The starting design was a 63-residue minibinder of three helices, with a short loop joining the second to the third. Its target was the immunity protein Imm1 from Janthinobacterium, and the prediction could not say with confidence where on Imm1 it sat.

Target sequence: MRMELNLHGEPHVMDSLLALEQALTEARALAQCELWLTLATDAEQGPALCMLRNGGNAWLMYLSGQDDLSFHSLGDEEADGVCSYLLANGQVDEYPEAWCVEVEQCQRACIAFFRSGGARPAGIAWEAD

Starting binder: MTYEEKHEVAKEFREEAKKLDVEGKVKLLEEYEKKYPMPPIMQYYANRILREKKKEEEEAKKQ

Predicted structure:
Amino acid sequence: MRMELNLHGEPHVMDSLLALEQALTEARALAQCELWLTLATDAEQGPALCMLRNGGNAWLMYLSGQDDLSFHSLGDEEADGVCSYLLANGQVDEYPEAWCVEVEQCQRACIAFFRSGGARPAGIAWEAD
Amino acid sequence: MTYEEKHEVAKEFREEAKKLDVEGKVKLLEEYEKKYPMPPIMQYYANRILREKKKEEEEAKKQ
Repeated sequence: MRMELNLHGEPHVMDSLLALEQALTEARALAQCELWLTLATDAEQGPALCMLRNGGNAWLMYLSGQDDLSFHSLGDEEADGVCSYLLANGQVDEYPEAWCVEVEQCQRACIAFFRSGGARPAGIAWEAD
Repeated sequence: MTYEEKHEVAKEFREEAKKLDVEGKVKLLEEYEKKYPMPPIMQYYANRILREKKKEEEEAKKQ
């Protein structure tokens, strides 16, 4: 399986699970990051997974690709605050705290996306945008 | 701007961009960047447009 990983604006080709795990480790060392996974053979129309992380706060966005469907993760739905994230373009943006999932769970979701060839990761609760 | 509003703007952008060649898409992206914040979904589309532009430039050089 070949995927493209964009780590805070820097593209990387992922042709093994080991490469993905190394990139996720590098991403975790950053204080904040925007990370994208796309299919290397269909990055323009295929599915995509995005993780936004600020420290211990992280959430996921899944894009189905061809049908324009998008989903966000759900964590503690009773949380009523927002979390700020530094985007790869330098902007700071806010998203509901209720969407946050454990960072380790986000990493497992990235691995599941890679292993499945772009399917929406099962271990995450999702809500359609 | 709410997330739903950001999402609707991104959908409008994508529908309009489908009708355009690569240079038209770049112009449209520049217009949207002036009017709207650039959330991750718009960054995703922007990156795809830039990749398409680079592909066309590389193909032109081979002629």

None of these binders was made or assayed, so every structure and every effect on binding is computed rather than measured. Each round mutated the best design up to that point, called the parent sequence.

Round 1 made the binder mutations K6->E/Y44->R, reversing a charge in helix 1 and replacing an aromatic ring in helix 3 with a positive side chain. Without a reliable pose, neither original residue had an assignable partner. Predicted affinity decreased. The mutant could not be placed either, so there was no structural explanation and no way to divide the loss between the mutations.

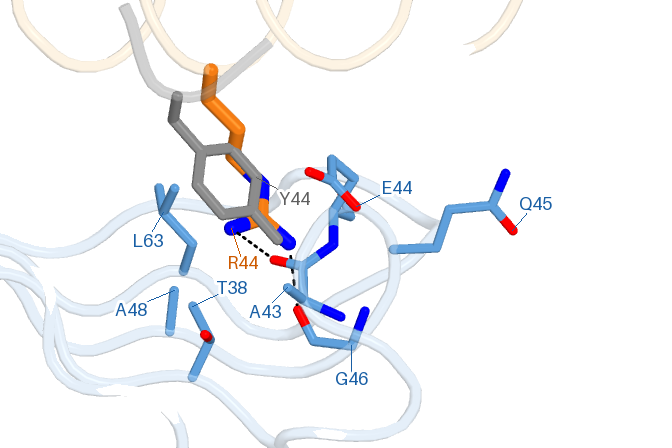
Binder Y44->R with target residues including Q45, A48 and L63; the old side chain is gray, the new one orange and the target's residues blue. Here and below, any dashes link polar atoms that lie close in one sampled model; the text goes by what most predictions agree on, which may be fewer bonds.

Round 2 tried P39->S/I41->A, exchanging a rigid proline in the binder's loop for serine and trimming a hydrophobic side chain early in helix 3. What these residues touched was unknown. The pair came out behind the starting design in the prediction. A looser loop or a smaller nonpolar surface might have been responsible, but the pose remained too uncertain to tell.

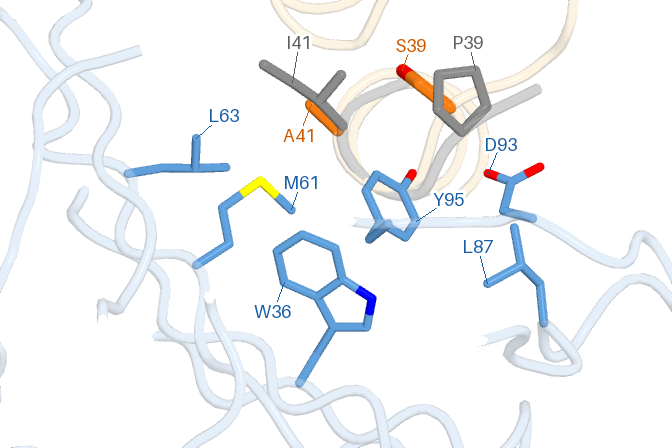
Binder P39->S/I41->A with target residues including M61, L63 and Y95.

Round 3 introduced Y3->V/P39->L, putting aliphatic side chains in helix 1 and the loop, again at binder positions with no established contacts. The predicted effect was negative. No trustworthy pose emerged to explain it, and the starting design stayed on as the parent sequence.

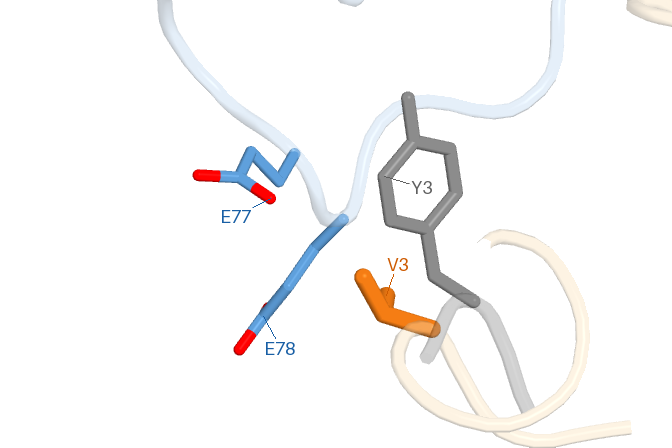
Binder Y3->V, with the old binder laid onto the new pose, and target E77 and E78.

In round 4, E33->M replaced an acid in binder helix 2, its partners unknown, with a flexible nonpolar side chain. Predicted affinity was essentially unchanged. The binder still had no definite site, and the mutation was not kept.

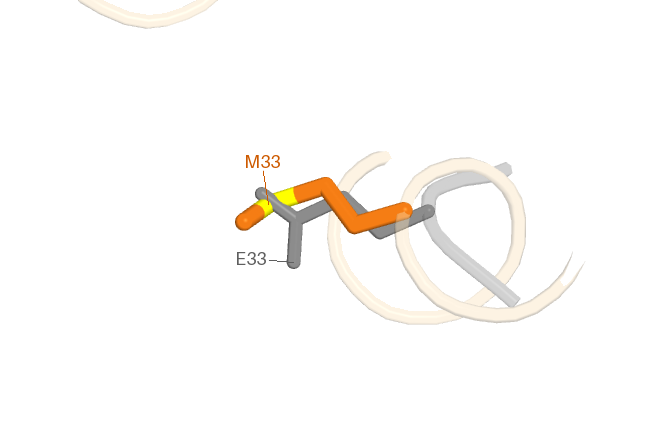
Binder E33->M, with no target residue near enough to be drawn.

Round 5 made R51->V in helix 3, swapping a long, charged binder residue with no assigned contacts for a short, branched one. The variant came out about level with the parent sequence in the prediction and was set aside. With neither version docked convincingly, the tie said little about what this position could do in an interface.

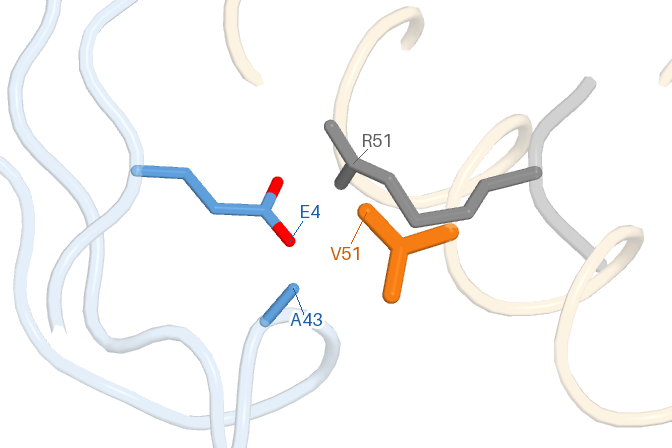
Binder R51->V with target E4 and A43.

Round 6 tested N47->D, also in helix 3, which adds a negative charge with almost no change of shape. The binder's asparagine had no known partner. Predicted affinity increased, and the mutant became the parent sequence. There was now a pose to read: helix 3 lay against the target's strands around W36, A48 and L63, while helix 1 reached target D68, D93 and D129. Binder D47 itself made no consistent contact with Imm1, so its own contacts did not explain the gain.

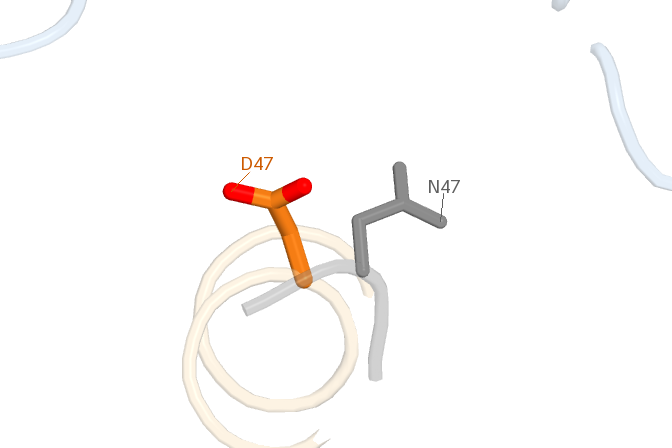
Binder N47->D, with no target residue within drawing distance.

Round 7 applied I41->A by itself to the new parent sequence, in which binder I41 rested against target L63. The predicted effect was strongly negative, and the binder could no longer be placed reliably. Isoleucine against leucine is a typical hydrophobic contact, and alanine was probably too short to maintain it. This also fitted the loss in round 2, which had included the same mutation.

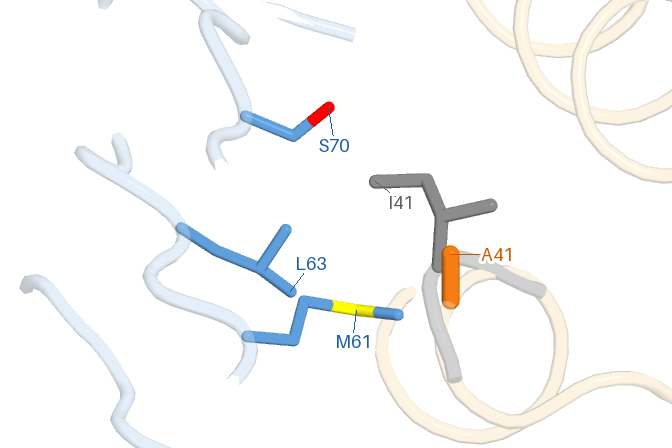
Binder I41->A with target M61, L63 and S70.

Round 8 combined R14->N/M38->A. Binder R14, in helix 1, lay against target D68 and formed a salt bridge with it, while M38, in the loop, hydrogen-bonded through its backbone to target Q91. The variant scored below the parent sequence in the prediction. N14 made a hydrogen bond to target D68, and A38 kept the backbone bond. Elsewhere, binder R48 gained a bond to the backbone of target E44, but binder K6 lost its bond to the backbone of target E94, and binder P40 drew away from target C50 and W59. Those losses may have been the cost, though this round alone could not assign them to either mutation.

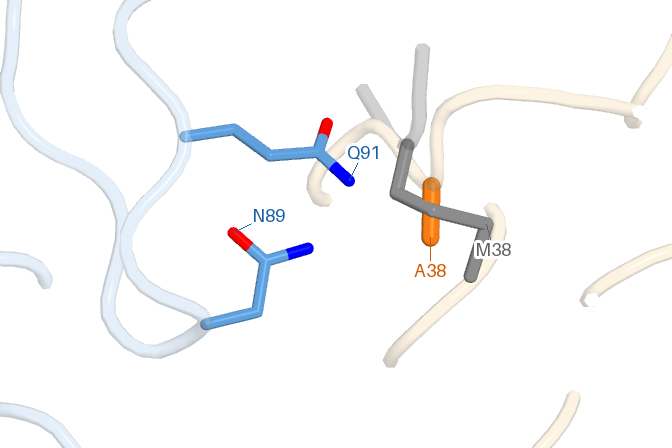
Binder M38->A with target N89 and Q91.

Round 9 made H7->N/M38->I. Binder H7, in helix 1, had leaned on target D129, and M38 had its backbone bond to target Q91. Predicted affinity fell sharply, and the pose became uncertain, leaving no new contacts to inspect. A beta-branched isoleucine may have distorted the loop, or asparagine may have covered D129 less well, but the two effects could not be separated.

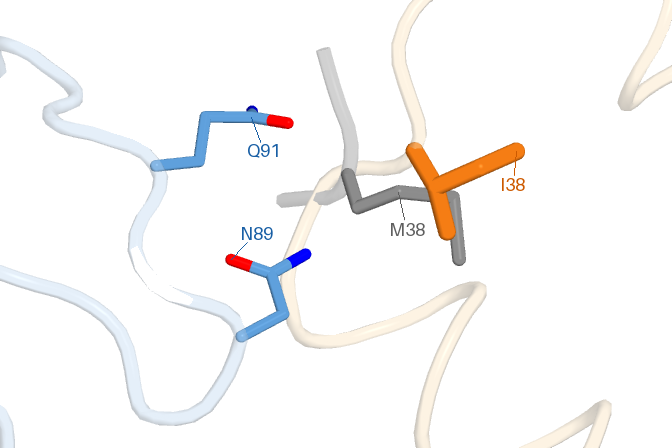
Binder M38->I with target N89 and Q91.

In round 10, P39->S was tried alone, at a binder proline that only grazed target Y95. It came out behind in the prediction. S39 found no lasting partner, and the neighbouring binder P40 picked up target L87 while losing W36 and C50. Binder K6 again lost its bond to the target's E94 backbone. Proline probably mattered here less for its own contact than for holding the loop in shape, a reading consistent with the serine and leucine variants of rounds 2 and 3.

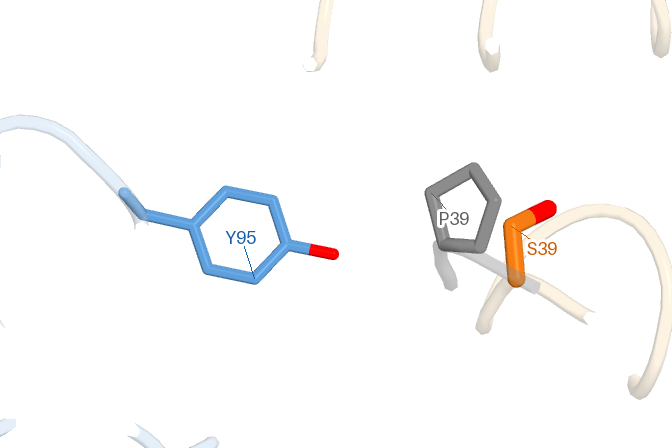
Binder P39->S with target Y95.

Round 11 made Y44->T. This binder tyrosine nestled among target W36, Q45, A48 and L63, and hydrogen-bonded to Q45 and the backbone of G46. The mutant scored far below the parent sequence in the prediction and had no dependable pose. Threonine retains a hydroxyl, but it presumably could neither fill the space of the ring nor reach the same polar partners.

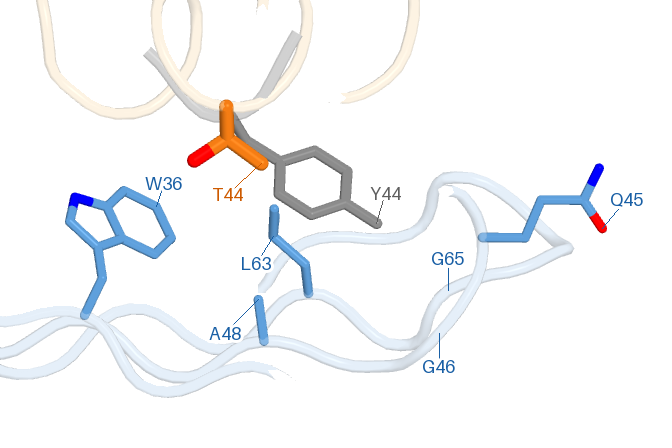
Binder Y44->T with target W36, Q45, G46, A48, L63 and G65.

Round 12 took R14->N on its own, removing the binder arginine that was salt-bridged to target D68. Predicted affinity increased greatly, and the mutation joined N47->D in the parent sequence. N14 hydrogen-bonded to target D68, and new bonds appeared along helix 3: from the backbone of binder Y44 to target Q45, from Y44 to the backbone of target G65, and from binder D47 to target Q45. The shorter side chain may have let that helix settle more snugly, outweighing the lost salt bridge. Since round 8 differed from this variant only by M38->A, its loss could now be traced to removing the methionine side chain.

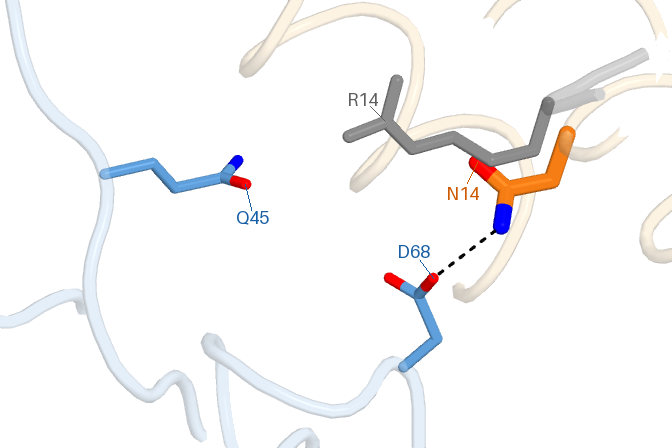
Binder R14->N with target Q45 and D68.

Round 13 tested R51->A. By now binder R51 formed a salt bridge with target E4, hydrogen-bonded to the backbone of target T41, and ran along target D42, A43 and Q45. The predicted effect was large and negative. A51 touched only target A43, and binder Y44 lost its packing and backbone bond with target Q45. New contacts from binder I41 to target M61 and binder R48 to target E44 did not compensate. Arginine's length and charge appeared well suited to this acidic stretch of the target. Valine had probably been tolerated in round 5 because there was then no settled interface to disrupt.

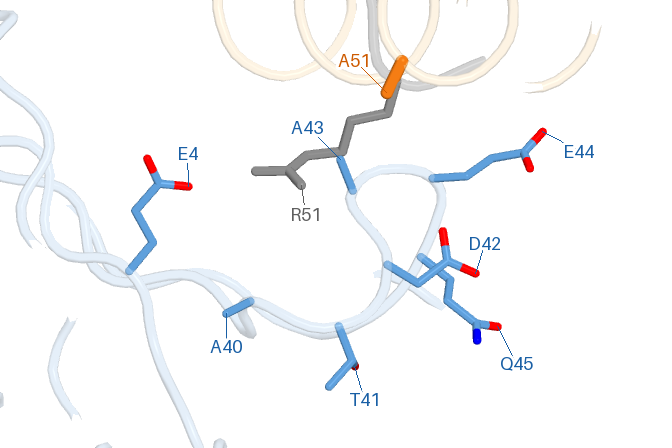
Binder R51->A with target residues including E4, T41, D42, A43 and Q45.

Round 14 made Q43->K/R51->H in helix 3. Binder Q43 had hydrogen-bonded to target E34, and R51 had linked target E4 with the loop around D42. The pair came out far behind in the prediction. K43 lay against target W36 without forming a salt bridge to E34, and H51 reached only target D42. Binder P40 also lost target M61, and binder D47 lost its bond to target Q45. Given round 13, removing the arginine was a likely cause, though the lysine may have contributed.

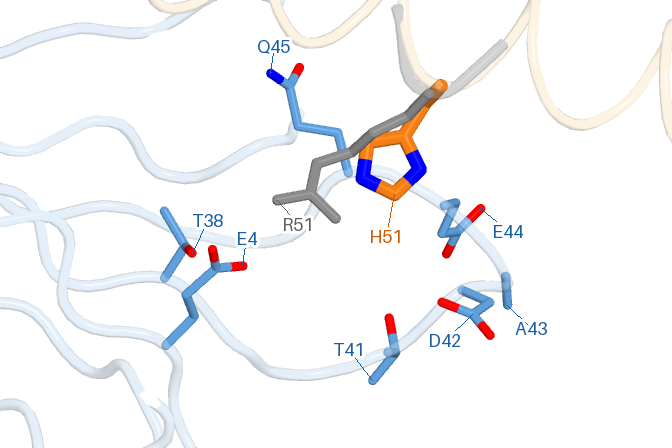
Binder R51->H with target residues including E4, T41, D42, A43 and Q45.

Round 15 introduced K6->R/Y44->L. Binder K6 had lain against target D93 in a salt bridge and bonded to the backbone of target E94. Binder Y44 had combined packing around target W36 with hydrogen bonds to target Q45, G46 and G65. Predicted affinity decreased steeply, and the pose shifted. R6 kept the salt bridge and L44 still touched target W36, A48 and L63, but those hydrogen bonds were gone at both positions. Binder P40 left target W36 and C50, and binder E15 came close to the like charge of target D68. As with arginine and threonine earlier, leucine could not offer both a ring and a distant hydroxyl, although the share owed to K6->R remained unknown.

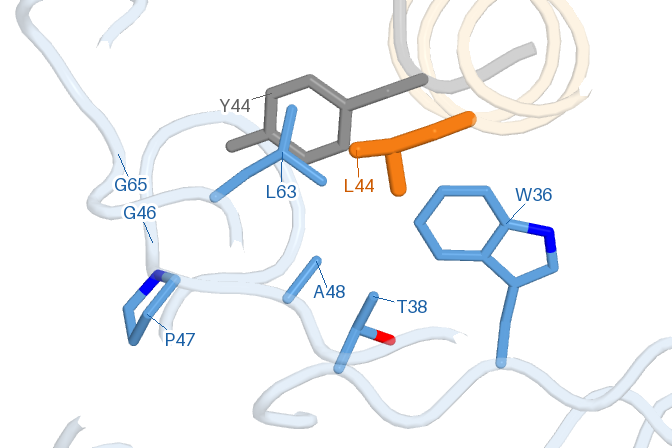
Binder Y44->L with target residues including W36, G46, A48, L63 and G65.

Round 16 made H7->L/K11->R in helix 1, where binder H7 rested on target D129 and K11 had no persistent partner. The variant scored above the parent sequence in the prediction, and both mutations were carried forward. L7 stayed against target D129, which R11 just brushed. Binder P37, M38 and Q43 gained packing against target D93, Q91 and W36, respectively, while the hydrogen bonds from binder Q43 to target E34 and binder Y44 to target G65 disappeared. Better packing across the interface may explain the gain, but neither mutation could be credited separately.

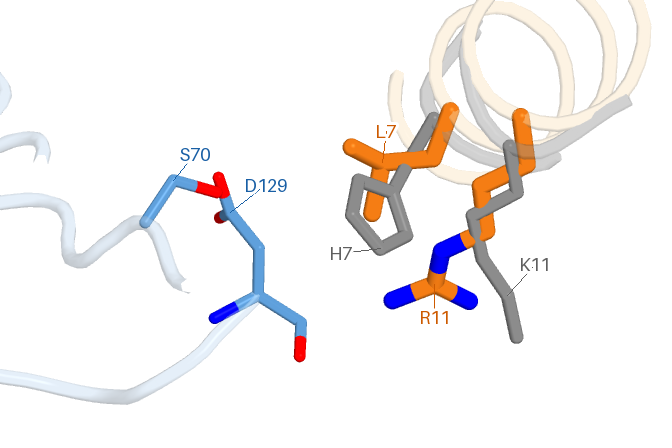
Binder H7->L/K11->R with target S70 and D129.

Round 17 tried K55->R, a charge-preserving swap late in helix 3, where the binder's lysine lay against target A43. The predicted effect was heavily negative. R55 formed a salt bridge with target E44, which binder R48 and R51 now touched as well. Meanwhile binder Y44 lost its packing and backbone bond with target Q45, and binder P37 lost target D93. Engaging E44 may have pulled the target's loop away from a more favorable arrangement around Q45.

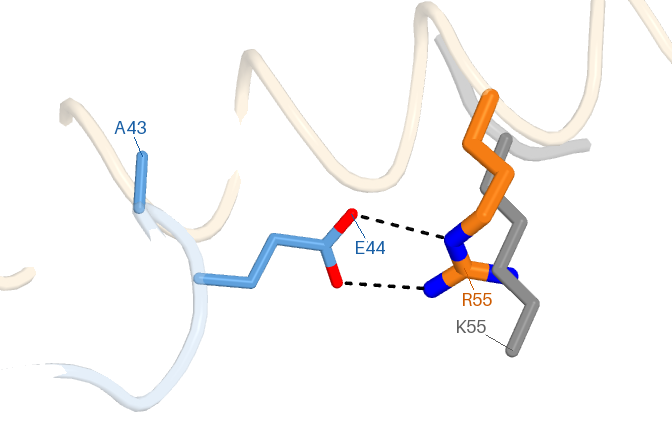
Binder K55->R with target A43 and E44.

The best design overall was the one from round 16, carrying H7->L/K11->R/R14->N/N47->D. It came out far ahead of the start in the prediction, with a confidently modelled interface.

Final binder: MTYEEKLEVAREFNEEAKKLDVEGKVKLLEEYEKKYPMPPIMQYYADRILREKKKEEEEAKKQ

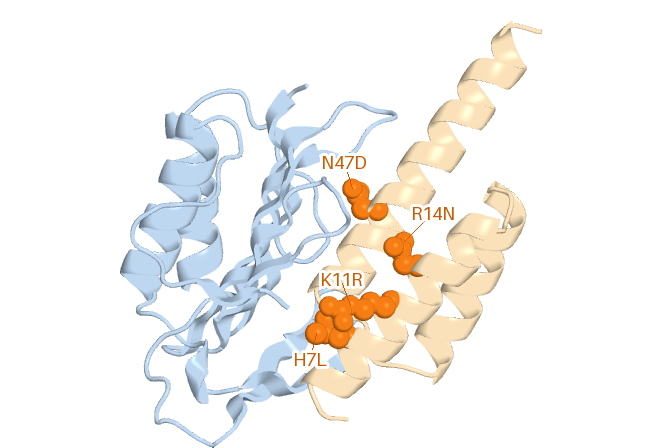
The whole final complex, with the target pale blue, the binder pale orange and the side chains that differ from the start shown as orange spheres.

Against Imm1, the predictions favored a hydrophobic center at the beginning of binder helix 3. P40 sat among target W36, C50, L52, W59, M61 and Y95, although it was never itself mutated. Position 41 needed nonpolar bulk, supplied by isoleucine, against target L63, and position 44 did best with tyrosine, which could both pack and hydrogen-bond. In the preceding loop, methionine at 38 and proline at 39 appeared to keep this patch in place. Farther along the helix, the predictions favored aspartate at 47 beside target Q45, arginine at 51 reaching target E4, and lysine at 55 against target A43.

Binder helix 1 met the target's aspartates, with Y3 at target D129 and K6 at target D93. Here the predictions preferred a short, neutral asparagine at 14 facing target D68, and leucine at 7 together with arginine at 11. They disfavored shrinking binder I41, Y44 or R51 and altering the loop residues at 38 and 39. A salt bridge was no guarantee of higher predicted affinity: giving up the one between position 14 and target D68 accompanied a large gain, and every variant that picked up contacts with target E44 fell behind.